A nanobody against an archaeal CBS domain

The target is a CBS domain-containing protein from Archaea, and the chain used here may be a single domain of it. Its site combines exposed strands with a neighboring helix and several loops. The binder is a nanobody (VHH) of 123 residues.

Target sequence: MSKPVITVSKDASIFEAVKLMDNHNIGDVPIVEDDKPVGIITERDILRKVVRKEIDIHNTKVTKIMTKNPVTVSHKASLLEVTRIMSKNNFRRLLVVKKKKLIGIVTAKDIITMMSA

Starting binder sequence: QVQLQESGGGLVQPGGSLRLSCAASGDNFTILDMGWYRQAPGHQRELVAVKSRGGSATYTESVKGRFTISRDNARKMVYLQMNSLKPEDTAVYYCNALASRTSGNVITVYGYWGQGTQVTVSS

Predicted complex (target, then binder):
């Protein structure tokens, strides 16, 4: 369905999450616990919650600044259901779960590609 | 799980040198970054140096030109050559590694820490 989902453990530092964002050129990183998505950190979170507040990125865990309970979609969800969730929440990416475990990600680009096939 | 074991710490006079070593062990993981942090009594742990799997290195400003990080990917080892040591370098030095585990289409990155090795610089 899509490229591998890059995530970080809930025990990771903010610095470790930022390195993943930079190294993989991604604007957000899901936070997982036992393969379950528990949060998400975005580049905007880094700006608002870390840089402006001068937080020590090496000694502060991602859980301190993450957005909890990220929006997910079932692996059984239809294309239409995914599209409606993305539009309603203004999301370009959605986490895909099976039995509450993260198994992938679907992007607006993926949907466009599938519709063009 | 990844386990990290440091060695090479000790007591040295100002101007002296030490070489720290860290071995990573474990299965079902790919080691990404390896590096060193340090913590002096009463201070927050601070980054010293980190080396990516691809070879790039980052140093904190206070150690540039004096410390050199190197890495042996085949043996899963990272080294810190510490030259021109100063009393301000006295700290417990911790090995740190980022490692990934792949499960299906999901890659999860974890941070791991060693137990630390003491470096003391005093006359």
């Amino acid at each position: 369905m899509s490229k591998p989902v890059i995530t970080v453990s809930k025990d990771a530092s903010i610095f470790e999450a930022v390195k993943l964002m930079d190294n993989h050129n991604i604007g957000d990183v899901p936070i997982v616990e036992d393969d379950k998505p528990v949060g998400i950190i975005t580049e905007r979170d880094i700006l608002r919650k870390v840089v402006r507040k001068e937080i020590d990125i090496h000694n502060t865990k991602v859980t301190k600044i993450m957005t909890k309970n990220p929006v997910t979609v079932s692996h059984k969800a239809s294309l239409l259901e995914v599209t409606r969730i993305m539009s309603k929440n203004n999301f370009r990416r959605l986490l895909v779960v099976k039995k509450k475990k993260l198994i992938g990600i679907v992007t607006a680009k993926d949907i466009i590609t599938m519709m063009s096939a | 799980q990844v386990q990290l074991q440091e060695s090479g710490g000790g007591l040295v006079q100002p101007g002296g040198s030490l070489r720290l070593s860290c071995a990573a062990s474990g299965d079902n993981f790919t080691i990404l970054d390896m590096g060193w942090y340090r913590q002096a009594p009463g201070h927050q742990r601070e980054l010293v140096a980190v080396k990516s799997r691809g070879g790039s290195a980052t140093y904190t400003e206070s150690v540039k030109g004096r410390f050199t990080i190197s890495r042996d990917n085949a043996r899963k080892m990272v080294y810190l050559q510490m030259n021109s040591l100063k009393p301000e370098d006295t700290a417990v030095y911790y090995c740190n590694a980022l490692a990934s585990r792949t499960s299906g289409n999901v890659i999860t990155v974890y941070g791991y820490w060693g137990q630390g090795t003491q470096v003391t610089v005093s006359s």

Residues are numbered sequentially along each chain, with no antibody scheme. Every structure and every effect described here comes from computation, not measurement.

In the starting design, binder residues 105 to 110 of CDR3 run alongside the target strand from V5 to S9, pairing backbone to backbone. Binder D33 in CDR1 forms a salt bridge with target K19, and the framework meets target H58 and N59. Each mutant is made from the best design so far, called the template, and compared with it.

The first mutant combines I107->A and V109->I in CDR3. Binder I107 packs on target P4 and I6 and hydrogen-bonds through its backbone to V5 and T7, while binder V109 pairs with target T7 and S9 and rests on L20. As far as predicted binding goes, the pair is detrimental, and the template stays. The mutant has no reliable pose. Alanine may remove packing that supports the strand, or isoleucine may crowd target L20, but the effects cannot be separated.

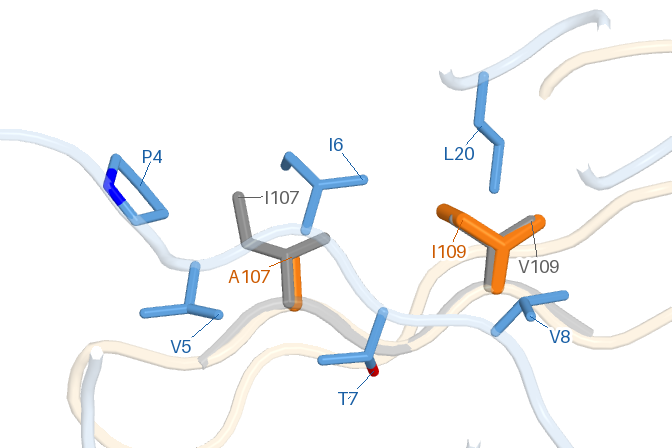
I107->A and V109->I near target P4, I6, T7 and L20, with old side chains in gray, new ones in orange and target residues in blue. Each close-up shows one of several predicted models, with close polar atoms joined by dashes; some don't hold up in repeat predictions, and the text doesn't count them.

Next come S103->R and N105->P, also in CDR3. Binder S103 has no lasting contact, and binder N105 hydrogen-bonds to the backbone of target K3 and pairs with V5. These replacements leave the nanobody a stronger predicted binder, and both enter the template. Binder R103 packs on target D35, forms a salt bridge with it and hydrogen-bonds to the backbone of target L102. Binder P105 gives up target K3 but keeps V5. The new charge pair is a plausible source of the gain, though proline may also help by stiffening the loop.

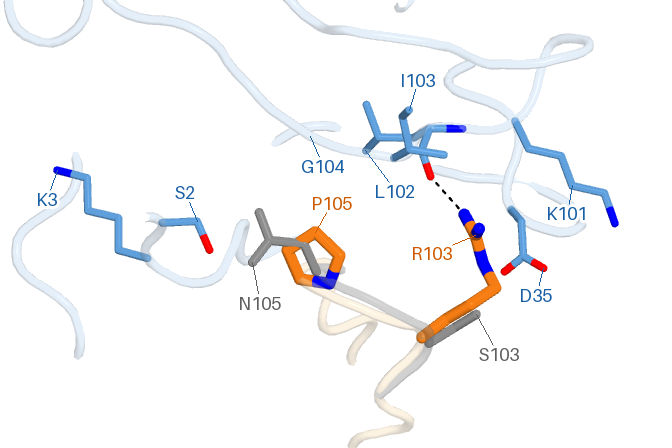
S103->R and N105->P near target K3, D35 and L102.

R103->G removes the binder side chain that reaches target D35 and L102. It seems to diminish predicted affinity sharply and is dropped. No dependable pose emerges. Glycine offers neither charge nor reach and makes the loop more flexible, so the arginine probably serves as an anchor.

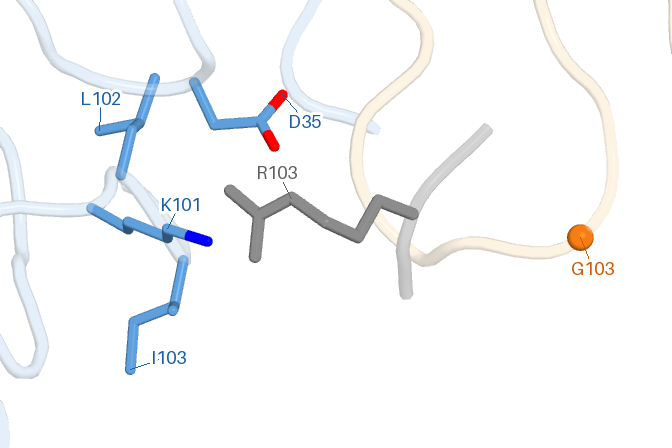
R103->G laid onto the template's pose, beside target D35, K101 and L102.

V106->A shortens a CDR3 side chain that packs on target L102 and I103. By prediction, it may render the binder far less potent than the template, which is kept. The mutant cannot be placed on the target with confidence. A lone methyl group likely fails to cover this hydrophobic patch, and alanine also favors an extended strand less than valine does.

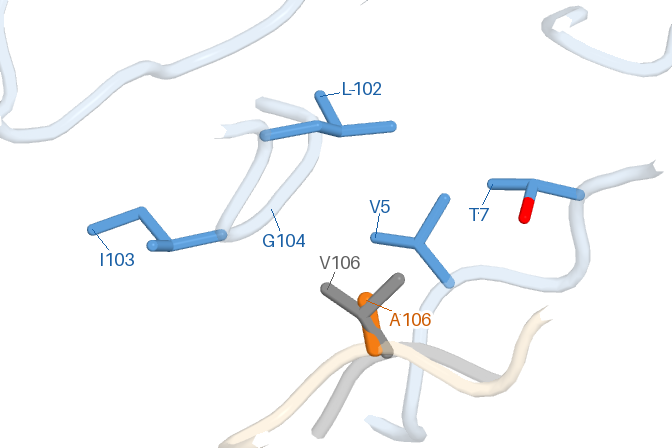
V106->A beside target V5, T7, L102 and I103.

Another mutant pairs R103->Q with I107->N. In the template, the arginine holds target D35 and L102, and the isoleucine lies on target P4 and I6. As a variant of the template, this is expected to be a much weaker binder, and it is set aside. Its pose is uncertain. Glutamine cannot form a salt bridge, and asparagine brings a polar amide to a nonpolar surface, so either could be responsible.

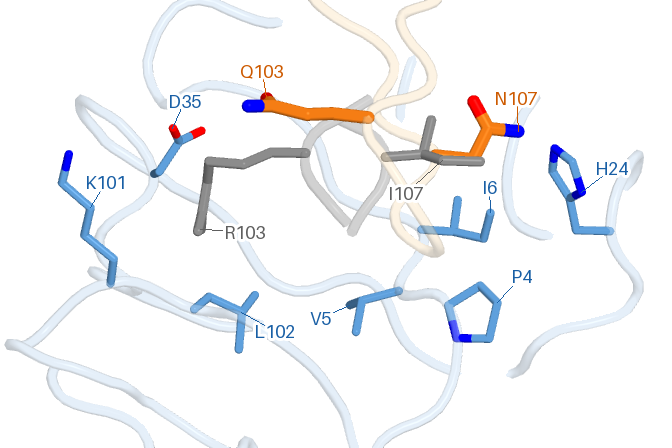
R103->Q and I107->N near target P4, I6, D35 and L102.

R103->Y puts an aromatic ring where the binder meets target D35 and the L102 backbone. When it is applied, modelled binding weakens, so arginine stays. Tyrosine only grazes target D35, and both the salt bridge and the bond to L102 are gone. Bulk apparently does not substitute for a positive charge on a flexible arm.

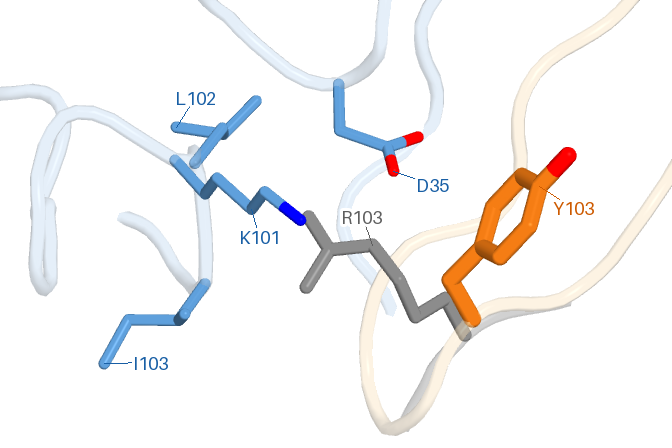
R103->Y beside target D35, K101 and L102.

R103->G now comes together with P105->M, changing both the binder's link to target D35 and the residue paired with target V5. For predicted binding, the combination is strongly detrimental and is not kept. No trustworthy pose is found. The glycine alone already causes a large loss, so all this shows about methionine is that it does not rescue the design.

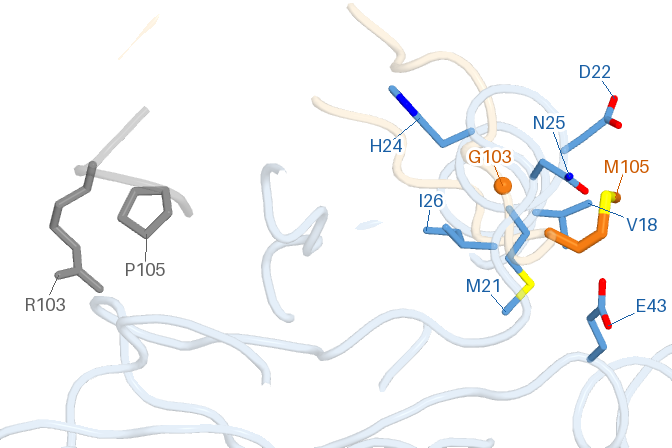
R103->G and P105->M laid onto the template's pose, with target M21, D22, H24 and N25 among the residues drawn.

R103->N places a short, neutral amide at the position that engages target D35 and L102. It leaves the nanobody a weaker binder in the prediction, and the template is unchanged. Asparagine hydrogen-bonds to target D35, and binder P105 gains packing on target I103, but the salt bridge and the bond to target L102 are lost. Like tyrosine, it costs less than glycine, which suggests that some contact with target D35 helps, while arginine's charge and reach help more.

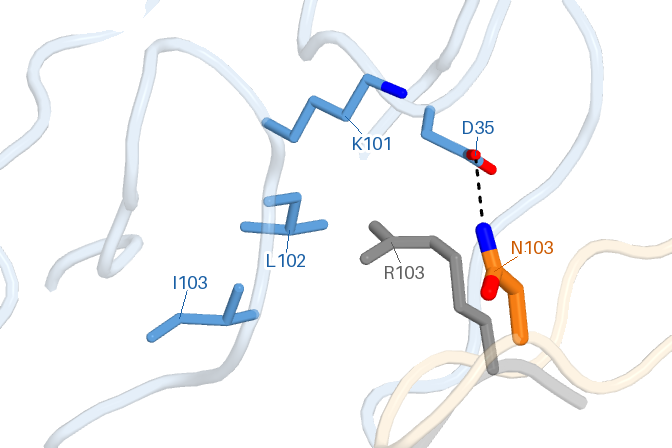
R103->N beside target D35, L102 and I103.

The following mutant carries N28->G in CDR1 and T102->R in CDR3. Neither original residue touches the target consistently. Together the replacements seem to enhance predicted affinity, and both join the template. Binder G28 still makes no steady contact, and binder R102 merely brushes target P4. The contacts do not explain the gain, and neither replacement can be credited alone.

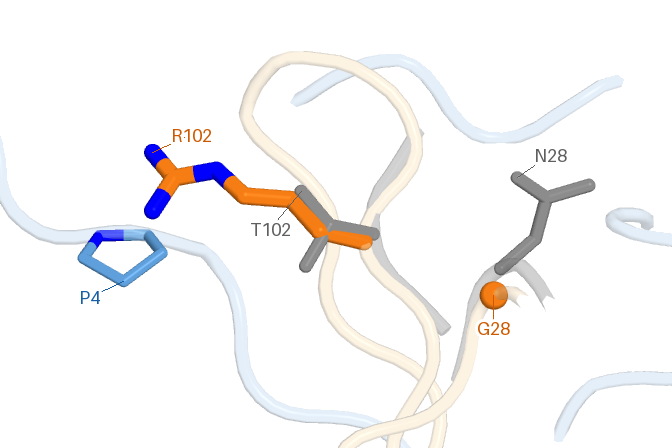
N28->G and T102->R, with target P4 drawn.

V109->L and Y110->W enlarge adjacent CDR3 residues. The valine pairs with target T7 and S9 and packs on L20, and the tyrosine lies against target S9. The two may render the binder much less potent, according to the prediction, and are discarded. The pose becomes unreliable. Leucine branches farther from the backbone than valine and may fit poorly against target L20, although the larger ring of tryptophan could also interfere.

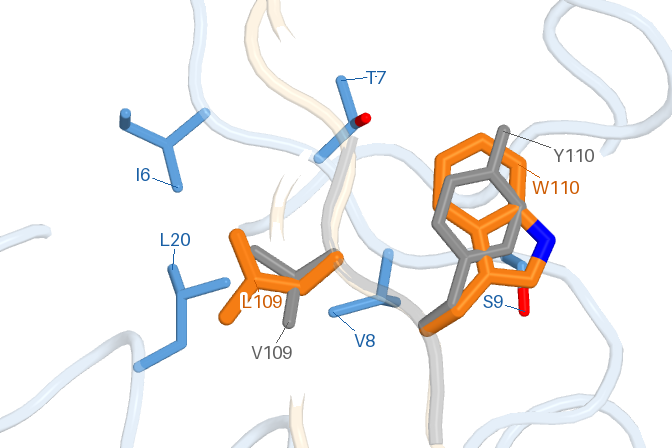
V109->L and Y110->W near target T7, S9 and L20.

V106->T and Y110->K make the CDR3 strand more polar, at the residues that cover target L102 and I103 and target S9, respectively. This variant of the template is predicted to bind far more weakly and is not carried forward. Binder K110 still packs on target S9. Binder T106 touches target V5 and L102 but leaves target I103, which binder P105 picks up, and binder R103 loses its bond to the target L102 backbone. The changes cluster around the threonine, though this pair alone cannot assign the cause.

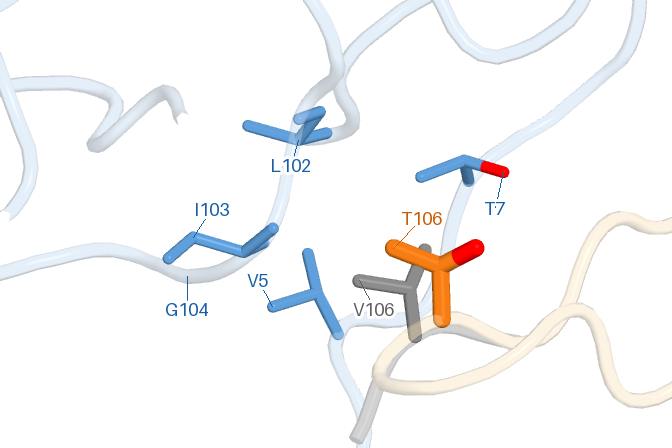
V106->T beside target V5, L102 and I103.

V106->T is then tried by itself, swapping a methyl for a hydroxyl against target L102 and I103. With it applied, modelled binding weakens greatly, so valine remains. The same rearrangement appears around binder residues 103 to 106, and binder T108 also shifts from target V32 to S9. Threonine is therefore enough for a large loss without the lysine. Since it has nearly valine's shape, the likely problem is a polar group on a hydrophobic patch. Taken with alanine, it suggests that this position needs both size and nonpolar character.

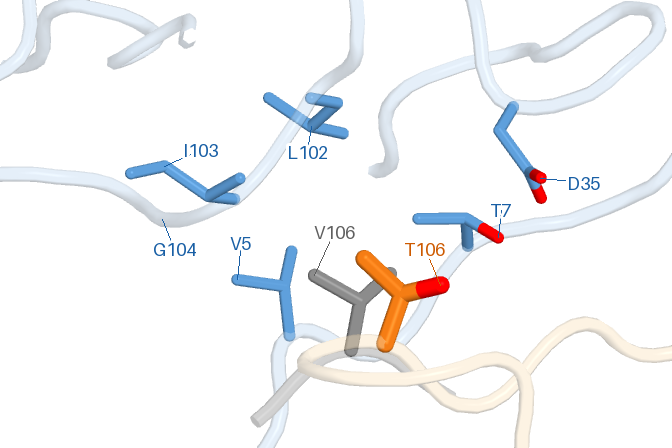
V106->T near target V5, D35, L102 and I103.

N96->K and R102->V alter CDR3 residues that make only glancing contact, with target E16 and P4 respectively. As far as predicted binding goes, the pair is about neutral, and the template is retained. Binder K96 forms a salt bridge with target E16, binder V102 has no steady contact, and binder T108 adds packing on target S9. The bridge may be worth little because charged groups pay to shed water, or its benefit may be offset by the valine.

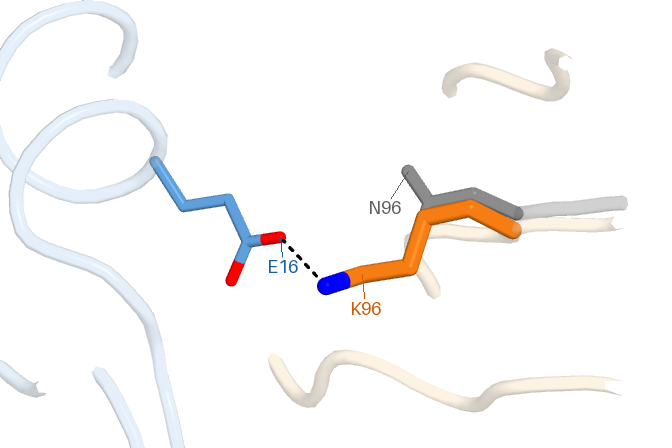
N96->K beside target E16.

Next are I107->L and G111->R in CDR3. The isoleucine packs on target P4 and I6 within the paired strand, and the glycine scarcely reaches target E16. They leave the nanobody a weaker predicted binder, and neither is kept. Binder L107 preserves the isoleucine's contacts. Binder R111 packs on target E16, forms a salt bridge with it and hydrogen-bonds to target S13, while binder T108 gains target V8 and S9. These added contacts do not account for a loss. Leucine may support the strand less well, or arginine may be costly to accommodate.

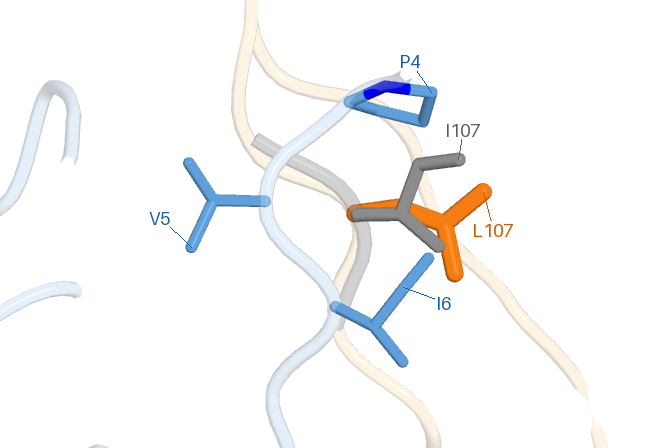
I107->L beside target P4, V5 and I6.

T108->S and V109->L change the middle of the CDR3 strand. The threonine hydrogen-bonds to target T7 and packs on V32, and the valine pairs with the target strand and rests on L20. The combination seems to diminish predicted affinity severely and is dropped. No convincing pose results. Both replacements remove branching at the beta carbon, a feature that favors strands. Leucine at 109 has now appeared in two large losses, but always with a second replacement.

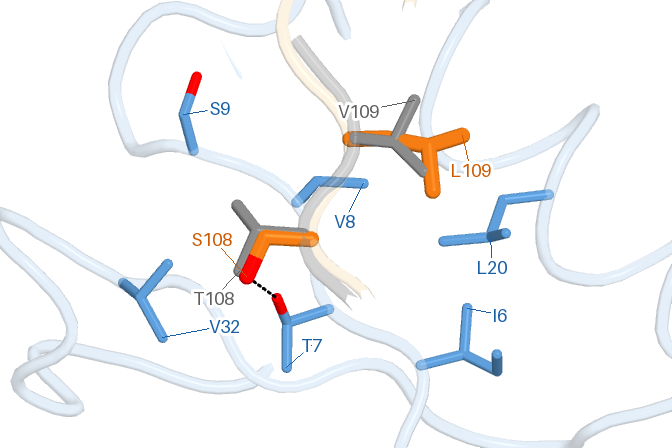
T108->S and V109->L near target T7, S9, L20 and V32.

R102->F introduces an aromatic ring where the binder lightly touches target P4. In the prediction, it may render the binder less potent than the template, which keeps its arginine. Phenylalanine finds no steady contact, and binder T108 gains packing on target S9. The valine tried here also lost target P4, in a neutral pair, so the contacts offer little explanation. A large hydrophobic ring without a partner may simply be unfavorable.

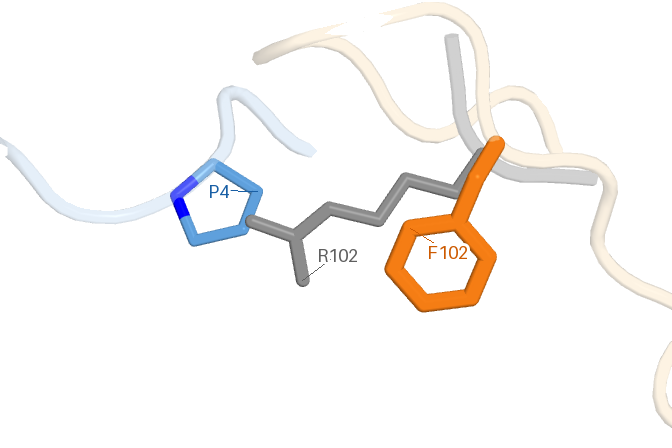
R102->F with target P4 drawn.

G111->S adds a small polar side chain to the CDR3 position that just reaches target E16. As a variant of the template, it is a stronger predicted binder and becomes the new template. Binder S111 hydrogen-bonds to target E16. A hydroxyl probably suits this spot because it reaches the carboxylate with little added bulk, and serine may also steady the backbone relative to glycine.

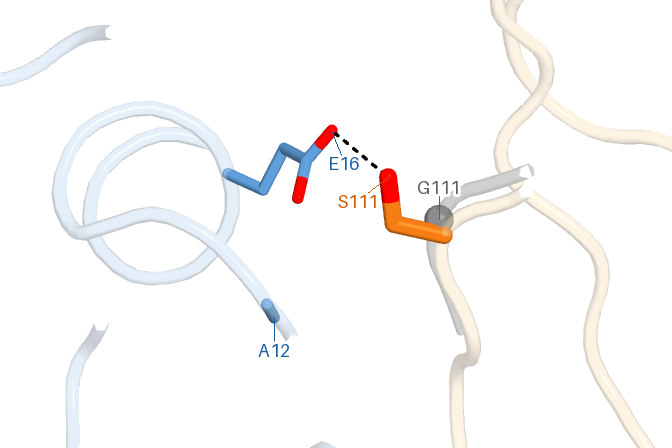
G111->S beside target A12 and E16.

This mutant is the best design overall, carrying N28->G, T102->R, S103->R, N105->P and G111->S. It is predicted to bind far better than the starting design, with a confidently modelled interface.

Final binder sequence: QVQLQESGGGLVQPGGSLRLSCAASGDGFTILDMGWYRQAPGHQRELVAVKSRGGSATYTESVKGRFTISRDNARKMVYLQMNSLKPEDTAVYYCNALASRRRGPVITVYSYWGQGTQVTVSS

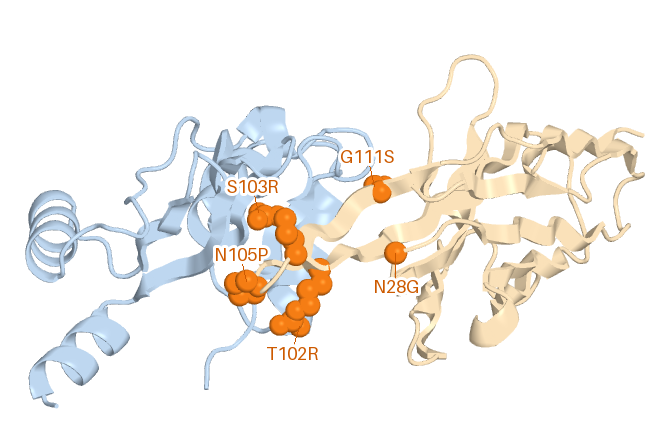
The whole final complex, with the target in pale blue, the binder in pale orange and side chains that differ from the start as orange spheres.

The predictions favor a binder whose CDR3 pairs with the target strand at V5, T7 and S9 and is lined with beta-branched side chains. The clearest preference is for nonpolar valine at binder 106, against target L102 and I103. Binder I107 on target P4 and I6, T108 on target T7 and V32, and V109 on target L20 also look worth keeping, as does Y110 on target S9, although these were changed only in pairs. On either side of this strand, the predictions favor arginine at binder 103, reaching target D35 and the L102 backbone, and a small hydrogen-bond donor at binder 111, facing target E16.

The rest of the interface was never varied: binder D33 with target K19, L98 on target E16, framework Y37 and L47 on target H58, and Q44 and R45 at target N59. The predictions disfavor shrinking binder 106 or making it polar, removing the charge at 103, and placing phenylalanine at 102. An extra salt bridge is no guarantee of progress, since neither mutant that adds one to target E16 improves predicted binding.